Minibinder variants against a Lachnospiraceae serine/threonine protein phosphatase

The target is a serine/threonine protein phosphatase from Lachnospiraceae.

Target sequence: MDTDIFEQFPDRETFDKYWNENYQPVTYEDVREAFTDFVKSADGHIYLSDYEEKGLISREDFKENLSQEAQFTFEDGLTEVFYDKNPELYETAFALYEESKLTGKGDASVAQTFHETFRALYAEFLDRLYDEVLAAWQH

Starting binder sequence: GVVFSAEERELVRFVLEILLGMDPDLKLSPEQLAEVVAETKKLFAKYGDDKESRRKVKREARKRIRELQ

This is the structural model for those sequences.
């Protein structure tokens, strides 16, 4: 365990400053091929709940009714890209989170910056993916 | 608290990484954490620990955590 890292980041404000100075933005283009390849190969690989056979899915239905397999695939893919571009930020955020969960030291809310960023990217990327799926499906 | 062996600490790290990805405020009681860690160990024994197997283990562990909520 690297106690210097835990001593450097005693609270969320300190971690957020570090984050803002070092975050390398993840963009849709970073995940686009993986997401679209999964969907395009998914005549049998994506389980969209009750809407798979209807042929027309609203944006809201697409985002809210993805199968668990699709949700896992997209979330895991986003996590991999995030880690690949931001390995030190990820490891630092996790070390602080882990210390808090296992020992009660520190402030677990430092992990909220990661979570909020991840959820916002995921929501945006699902919107972008929907547009590509709709366009492809209409042909 | 709970004392983990070196092997168990690697499994705890794996589970905590899953929790962080799901929701950093998500709480598991010590008993629930131990249950997920034990399940994760069984899943690794079943599937193996290569990259594809770790993804399957991660997926099943996420399902288990959701069930405990």
């Amino acid at each position: 365990m690297d106690t210097d890292i835990f001593e450097q980041f005693p609270d969320r404000e300190t971690f957020d400053k570090y984050w803002n100075e070092n975050y390398q933005p993840v963009t849709y283009e970073d995940v686009r091929e993986a997401f679209t390849d999964f969907v395009k190969s998914a005549d049998g690989h994506i389980y969209l709940s009750d809407y798979e056979e209807k042929g027309l899915i609203s944006r809201e239905d697409f985002k809210e009714n993805l199968s668990q397999e699709a949700q896992f695939t997209f979330e895991d893919g986003l996590t991999e890209v995030f880690y690949d571009k931001n390995p030190e930020l990820y490891e630092t955020a996790f070390a602080l989170y882990e210390e808090s969960k296992l020992t009660g030291k520190g402030d677990a809310s430092v992990a909220q910056t990661f979570h909020e960023t991840f959820r916002a990217l995921y929501a945006e990327f699902l919107d972008r993916l929907y547009d590509e799926v709709l366009a492809a499906w209409q042909h | 608290g709970v004392v983990f062996s070196a092997e168990e600490r690697e499994l705890v790290r794996f589970v905590l990484e899953i929790l962080l990805g799901m929701d950093p405020d998500l709480k598991l009681s010590p008993e629930q954490l131990a249950e997920v860690v034990a399940e994760t160990k069984k899943l690794f024994a079943k599937y193996g620990d290569d990259k594809e197997s770790r993804r399957k283990v991660k997926r099943e562990a996420r399902k288990r955590i959701r069930e405990l909520q």

All structures and changes in binding described here are computed predictions, unconfirmed by measurement.

1. L20F changes a leucine in binder helix 1 that rests against target Phe94, Tyr97, Ala111 and Phe114. The variant's predicted affinity rises above that of the starting binder, so it becomes the parent sequence, the design on which further mutations are made. Phe20 gives up target Ala111 but adds Tyr90, Ala93 and His115, and the larger ring probably fills this aromatic patch better.

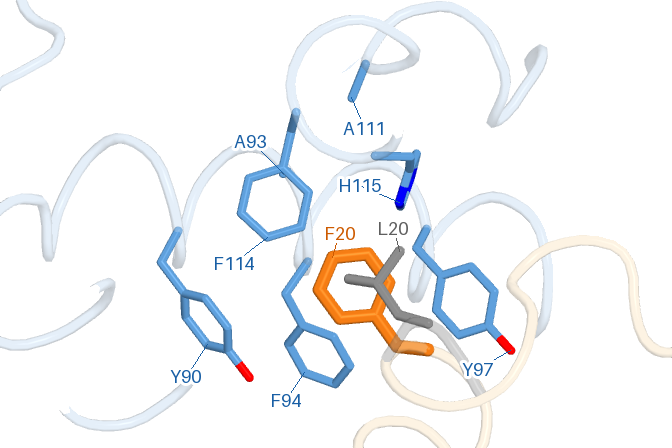
L20F among target Tyr90, Phe94, Tyr97, Phe114 and His115, with the old side chain gray, the new one orange and target residues blue. Here and below, any dashes link polar atoms that lie close in one sampled model; only those that persist from model to model count as bonds in the text.

2. L16N/K51A replaces binder Leu16, which lies in helix 1 against target Phe94, Tyr97, Lys101 and Leu102, and binder Lys51, which has no stable target partner in helix 3. Modelled binding trails that of the parent sequence, and both mutations are dropped. Asn16 reaches only target Phe94. Lost hydrophobic contact is the likely cause, although the mutations are not tested separately.

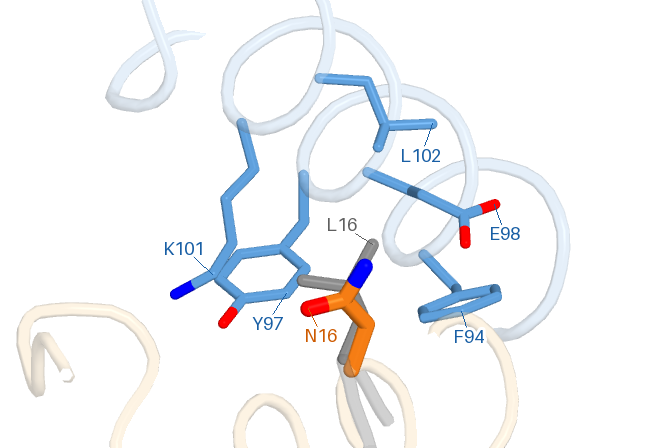
L16N beside target Phe94, Tyr97, Lys101 and Leu102.

3. F20A removes the binder ring that sits among target Tyr90, Ala93, Phe94, Tyr97, Phe114 and His115. Predicted binding deteriorates sharply, and Phe20 stays. The variant cannot be placed reliably on the target, which suggests that a methyl group leaves too much of the patch uncovered.

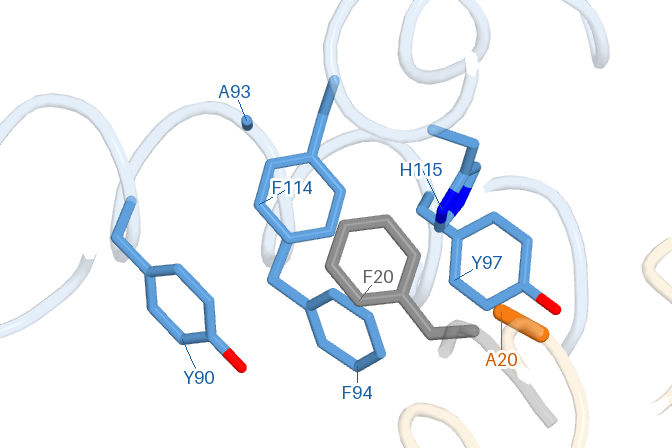
F20A with target Tyr90, Phe94, Tyr97 and Phe114.

4. L19M alters a residue of binder helix 1 that only grazes target Tyr97. Affinity is predicted to rise above that of the parent sequence, and the mutation is kept. Met19 makes the same faint contact, which does not explain the gain. The effect may be indirect, since hydrogen bonds appear from the binder's Leu26 backbone to target Lys101 and from binder Arg66 to target Gln68.

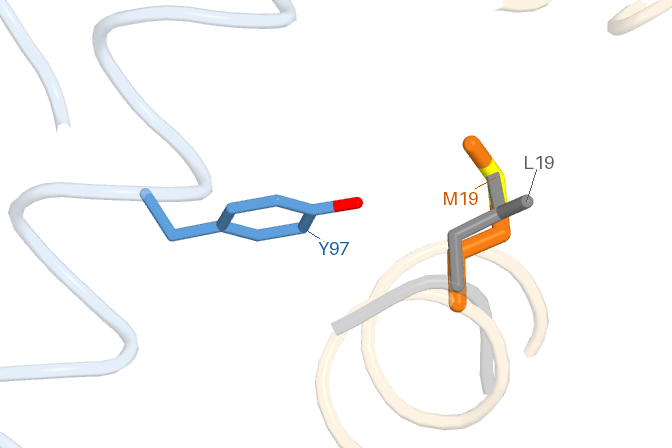
L19M next to target Tyr97.

5. P24N replaces a binder loop proline that leans on target Tyr97 and His115. Computed binding resembles that of the parent sequence, which is retained. Asn24 keeps target His115 and trades Tyr97 for a hydrogen bond to Gln112, while binder Arg66 loses its bond to target Gln68. These changes may roughly cancel.

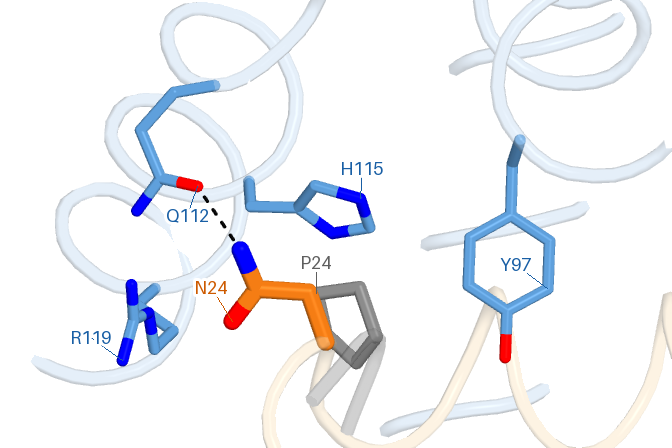
P24N with target Tyr97, Gln112 and His115.

6. R13H changes an arginine in binder helix 1 that touches target Phe94 and forms a salt bridge with Glu98. Predicted binding holds steady, and Arg13 stays. His13 still touches target Phe94 and hydrogen-bonds to Glu98, so a polar bond can apparently stand in for the charge pair. Binder Arg66 again lets go of target Gln68.

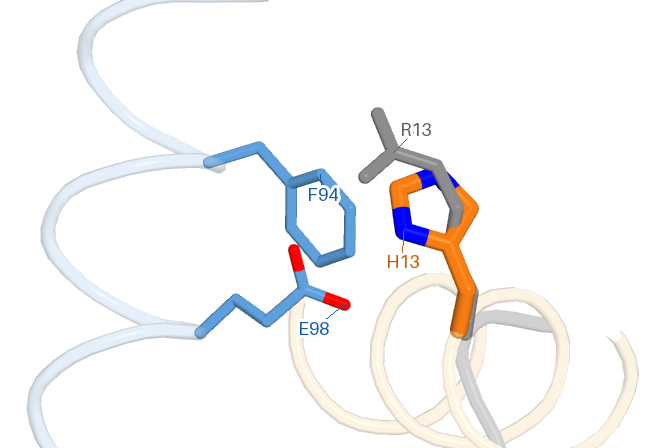
R13H beside target Phe94 and Glu98.

7. E17Q neutralizes a glutamate in binder helix 1 that contacts target Tyr90 and Phe94 and hydrogen-bonds to the tyrosine. Affinity is expected to stay level with that of the parent sequence, and the mutation is not adopted. Gln17 retains only target Phe94, suggesting that the bond to Tyr90 brings little net benefit.

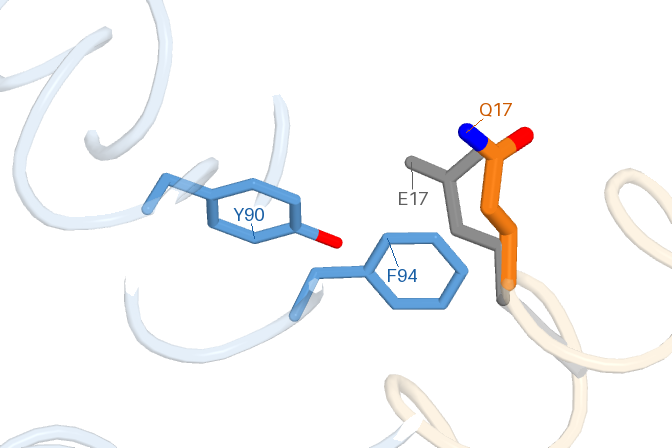
E17Q beside target Tyr90 and Phe94.

8. K58L replaces a lysine in binder helix 3 that lies against target Phe72 and forms a salt bridge with Asp76. Modelled binding falls behind that of the parent sequence, so Lys58 stays. Leu58 merely brushes target Asp76, binder Arg62 switches from target Glu75 to Asp76, and binder Arg66 loses target Gln68. This acidic stretch probably needs the positive charge that leucine lacks.

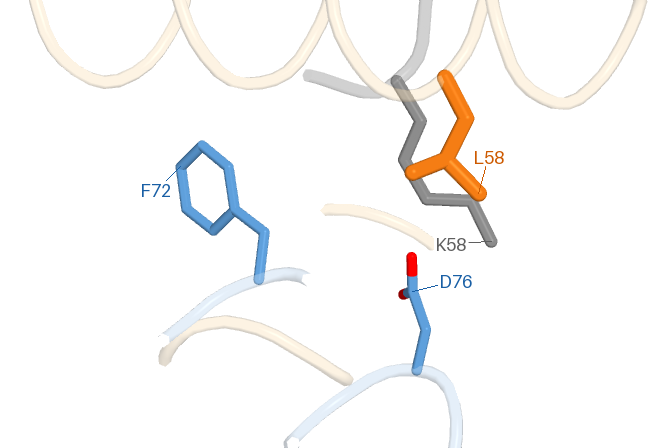
K58L with target Phe72 and Asp76.

9. F20L/V37K returns binder Phe20, seated in the target's aromatic patch, to leucine and changes binder Val37, a helix 2 residue with no lasting target contact. Predicted binding weakens, and the pair is discarded. Leu20 contacts just target Tyr97 and Phe114, with a backbone hydrogen bond to the former, and binder Lys37 finds no partner. A salt bridge forms between binder Lys51 and target Glu80, while that between binder Arg13 and target Glu98 breaks. Loss of the ring is the likelier cause, in line with variant 1.

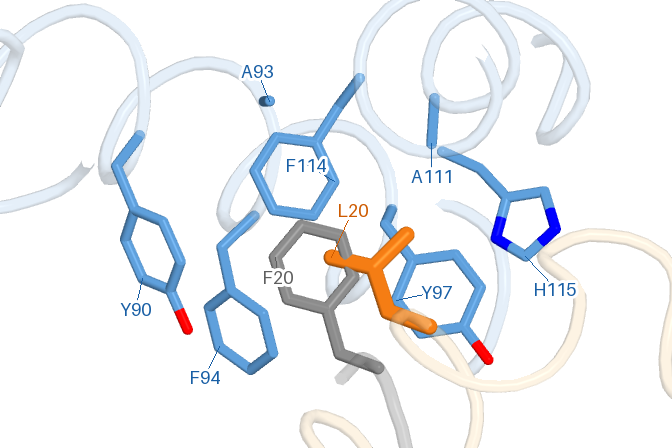
F20L with target Phe94, Tyr97, Ala111 and Phe114.

10. F20T puts a small polar side chain where binder Phe20 spans the patch around target Phe94, Tyr97 and Phe114. Predicted affinity sinks far below that of the parent sequence, which is retained. No dependable bound arrangement emerges, probably because threonine, like alanine, is too short to cover the patch.

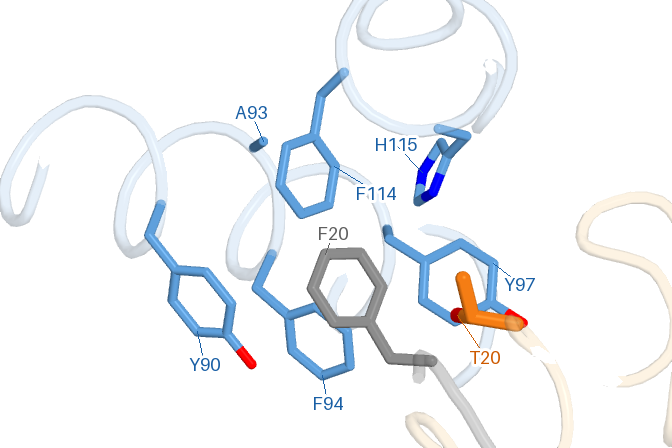
F20T with target Tyr90, Phe94, Tyr97 and Phe114.

11. E17R/R59F changes binder Glu17, which contacts target Tyr90 and Phe94, and binder Arg59 in helix 3, which lies on target Glu69 and Phe72 and forms a salt bridge with the glutamate. Predicted binding improves, and both mutations enter the parent sequence. Arg17 leaves target Tyr90, keeps Phe94 and pairs with Glu91. Phe59 forgoes the salt bridge and lies across target Gln68, Glu69 and Phe72, while binder Arg66 loses its bond to Gln68. The new charge pair, the aromatic packing or both could be responsible.

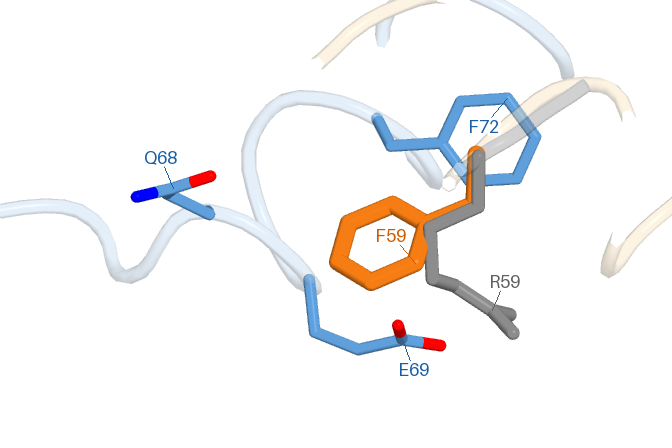
R59F against target Gln68, Glu69 and Phe72.

12. L16F enlarges the binder leucine that touches target Phe94, Tyr97, Lys101 and Leu102. Computed binding is much like that of the parent sequence, and Leu16 stays. Phe16 has the same partners, so leucine seems to supply enough hydrophobic bulk already. New contacts from binder Met22 to target Glu75, Phe118 and Tyr122 bring no evident net gain.

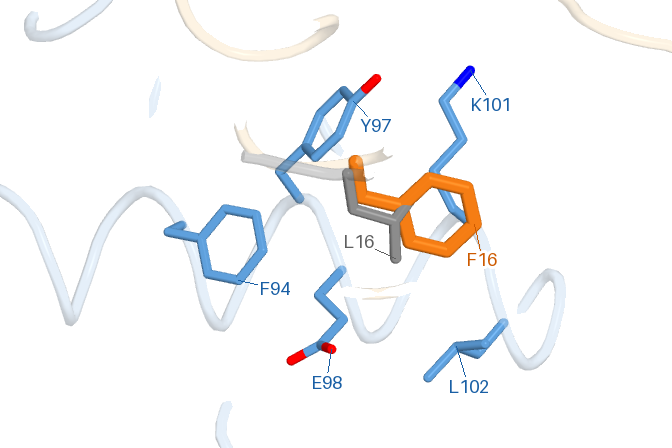
L16F beside target Phe94, Tyr97, Lys101 and Leu102.

13. F20T again takes the binder's ring out of the aromatic patch, now in a parent sequence carrying Arg17 and Phe59. Predicted binding deteriorates steeply, and the mutation is dropped. Thr20 touches only target Phe94, and binder Leu16, Pro24 and Leu26 lose their contacts with target Leu102, Tyr97 and Lys101, respectively. Gains from binder Val12 to target Leu102 and binder Arg62 to target Gln71 do not compensate. The ring may help seat its neighbours too.

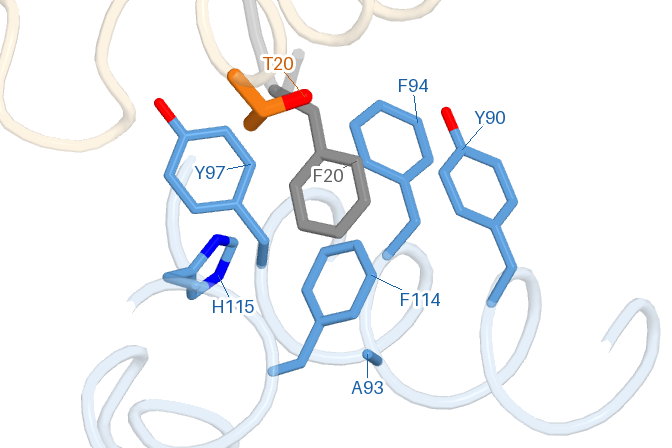
F20T with target Phe94, Tyr97, Phe114 and His115.

14. K58V substitutes valine for the binder lysine that meets target Phe72 and pairs with Asp76. Affinity is predicted to sink below that of the parent sequence, so Lys58 remains. Val58 has no persistent target contact, and binder Arg55 loses target Phe72, Thr73 and Asp76, although binder Arg62 picks up the aspartate. As with leucine, the missing charge and reach probably account for the loss.

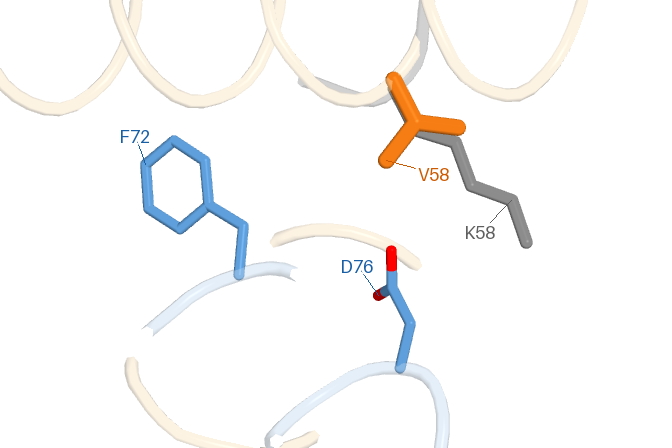
K58V with target Phe72 and Asp76.

15. R13Y replaces binder Arg13, which now lies along target Glu98 and forms a salt bridge with it. Modelled binding trails that of the parent sequence, and Arg13 is kept. Tyr13 touches the glutamate without a salt bridge or hydrogen bond. Together with R13H, this suggests that a polar bond to target Glu98 matters more than contact alone.

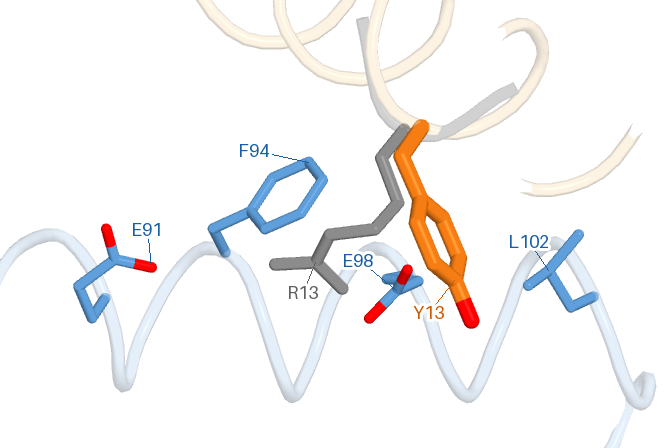
R13Y with target Glu91, Phe94, Glu98 and Leu102.

16. F20K puts a flexible, charged side chain in place of the binder ring surrounded by target Tyr90, Phe94, Tyr97 and Phe114. Predicted binding deteriorates severely, and the parent sequence is unchanged. The variant has no reliably modelled complex, plausibly because burying a charge in this largely nonpolar patch is costly.

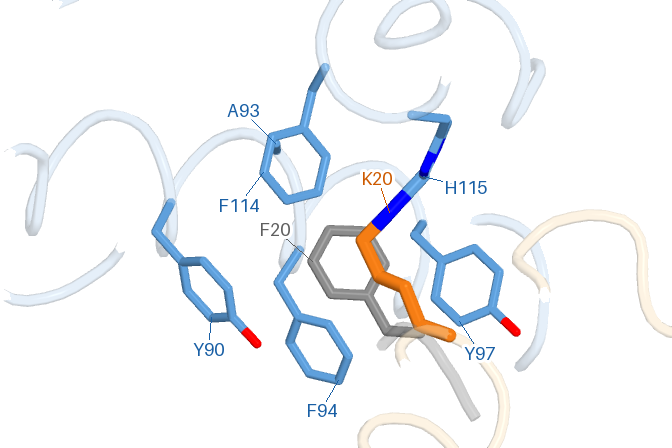
F20K among target Tyr90, Phe94, Tyr97 and Phe114.

17. G21E adds a side chain at a glycine in binder helix 1 that scarcely reaches target Phe118. Predicted affinity climbs above that of the parent sequence, and the mutation is carried forward. Glu21 rests on target Thr79 and Tyr90 and hydrogen-bonds to the tyrosine. Binder Arg55 trades a hydrogen bond to target Thr73 for a salt bridge with Glu80, and binder Lys58 adds packing against target Asp76. These gains apparently outweigh placing the new negative charge near that aspartate.

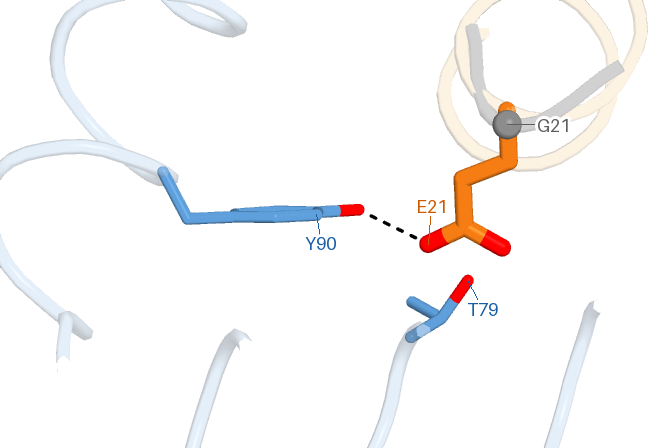
G21E beside target Thr79 and Tyr90.

18. S53A alters a serine in binder helix 3 with no consistent target contact. Computed binding resembles that of the parent sequence, and Ser53 stays. Ala53 also lacks a partner, which probably explains the neutral result. Binder Arg55 simply moves from target Glu80 back to Thr73.

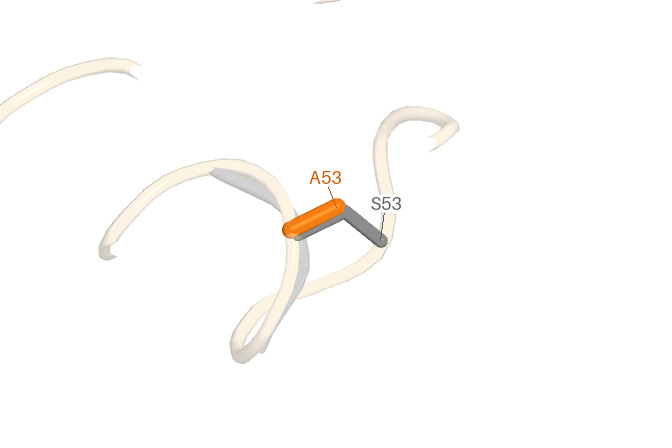
S53A, with no target residue near enough to be drawn.

The best design overall is variant 17, which carries E17R/L19M/L20F/G21E/R59F. It is predicted to bind far better than the starting binder, and its interface is modelled with confidence.

Final binder sequence: GVVFSAEERELVRFVLRIMFEMDPDLKLSPEQLAEVVAETKKLFAKYGDDKESRRKVKFEARKRIRELQ

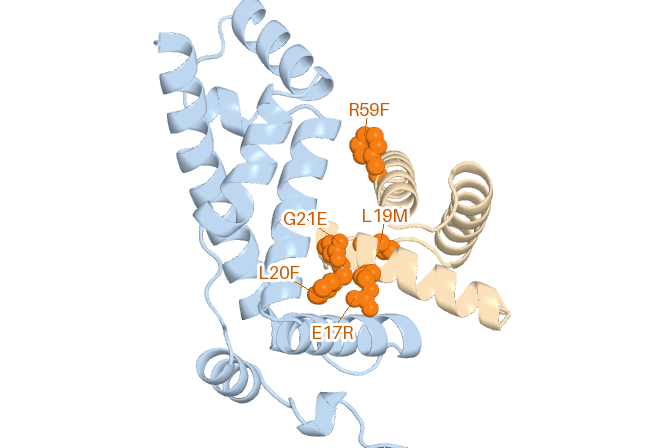
The whole final complex, with the target pale blue, the binder pale orange and side chains that differ from the start as orange spheres.

The predictions favor, above all, phenylalanine at binder position 20, filling the patch formed by target Tyr90, Ala93, Phe94, Tyr97, Phe114 and His115. Leucine does less well there, and alanine, threonine and lysine do far worse. Nearby, binder position 16 suits a sizeable hydrophobic residue, leucine or phenylalanine, and position 13 suits arginine or histidine bonded to target Glu98. Glutamate at binder position 21 is favored and reaches target Thr79 and Tyr90. Methionine is preferred at binder position 19, for reasons its own contacts leave unclear.

On binder helix 3, the predictions favor positive side chains facing target Glu75, Asp76 and Glu80. Binder Arg55, Lys58 and Arg62 supply them, though only Lys58 is tested directly. Binder Phe59 against target Phe72 and binder Arg17 against target Glu91 are supported only as a pair. The changes to avoid are a smaller or charged residue at binder position 20, leucine or valine at 58, tyrosine at 13 and, probably, a short polar residue at 16.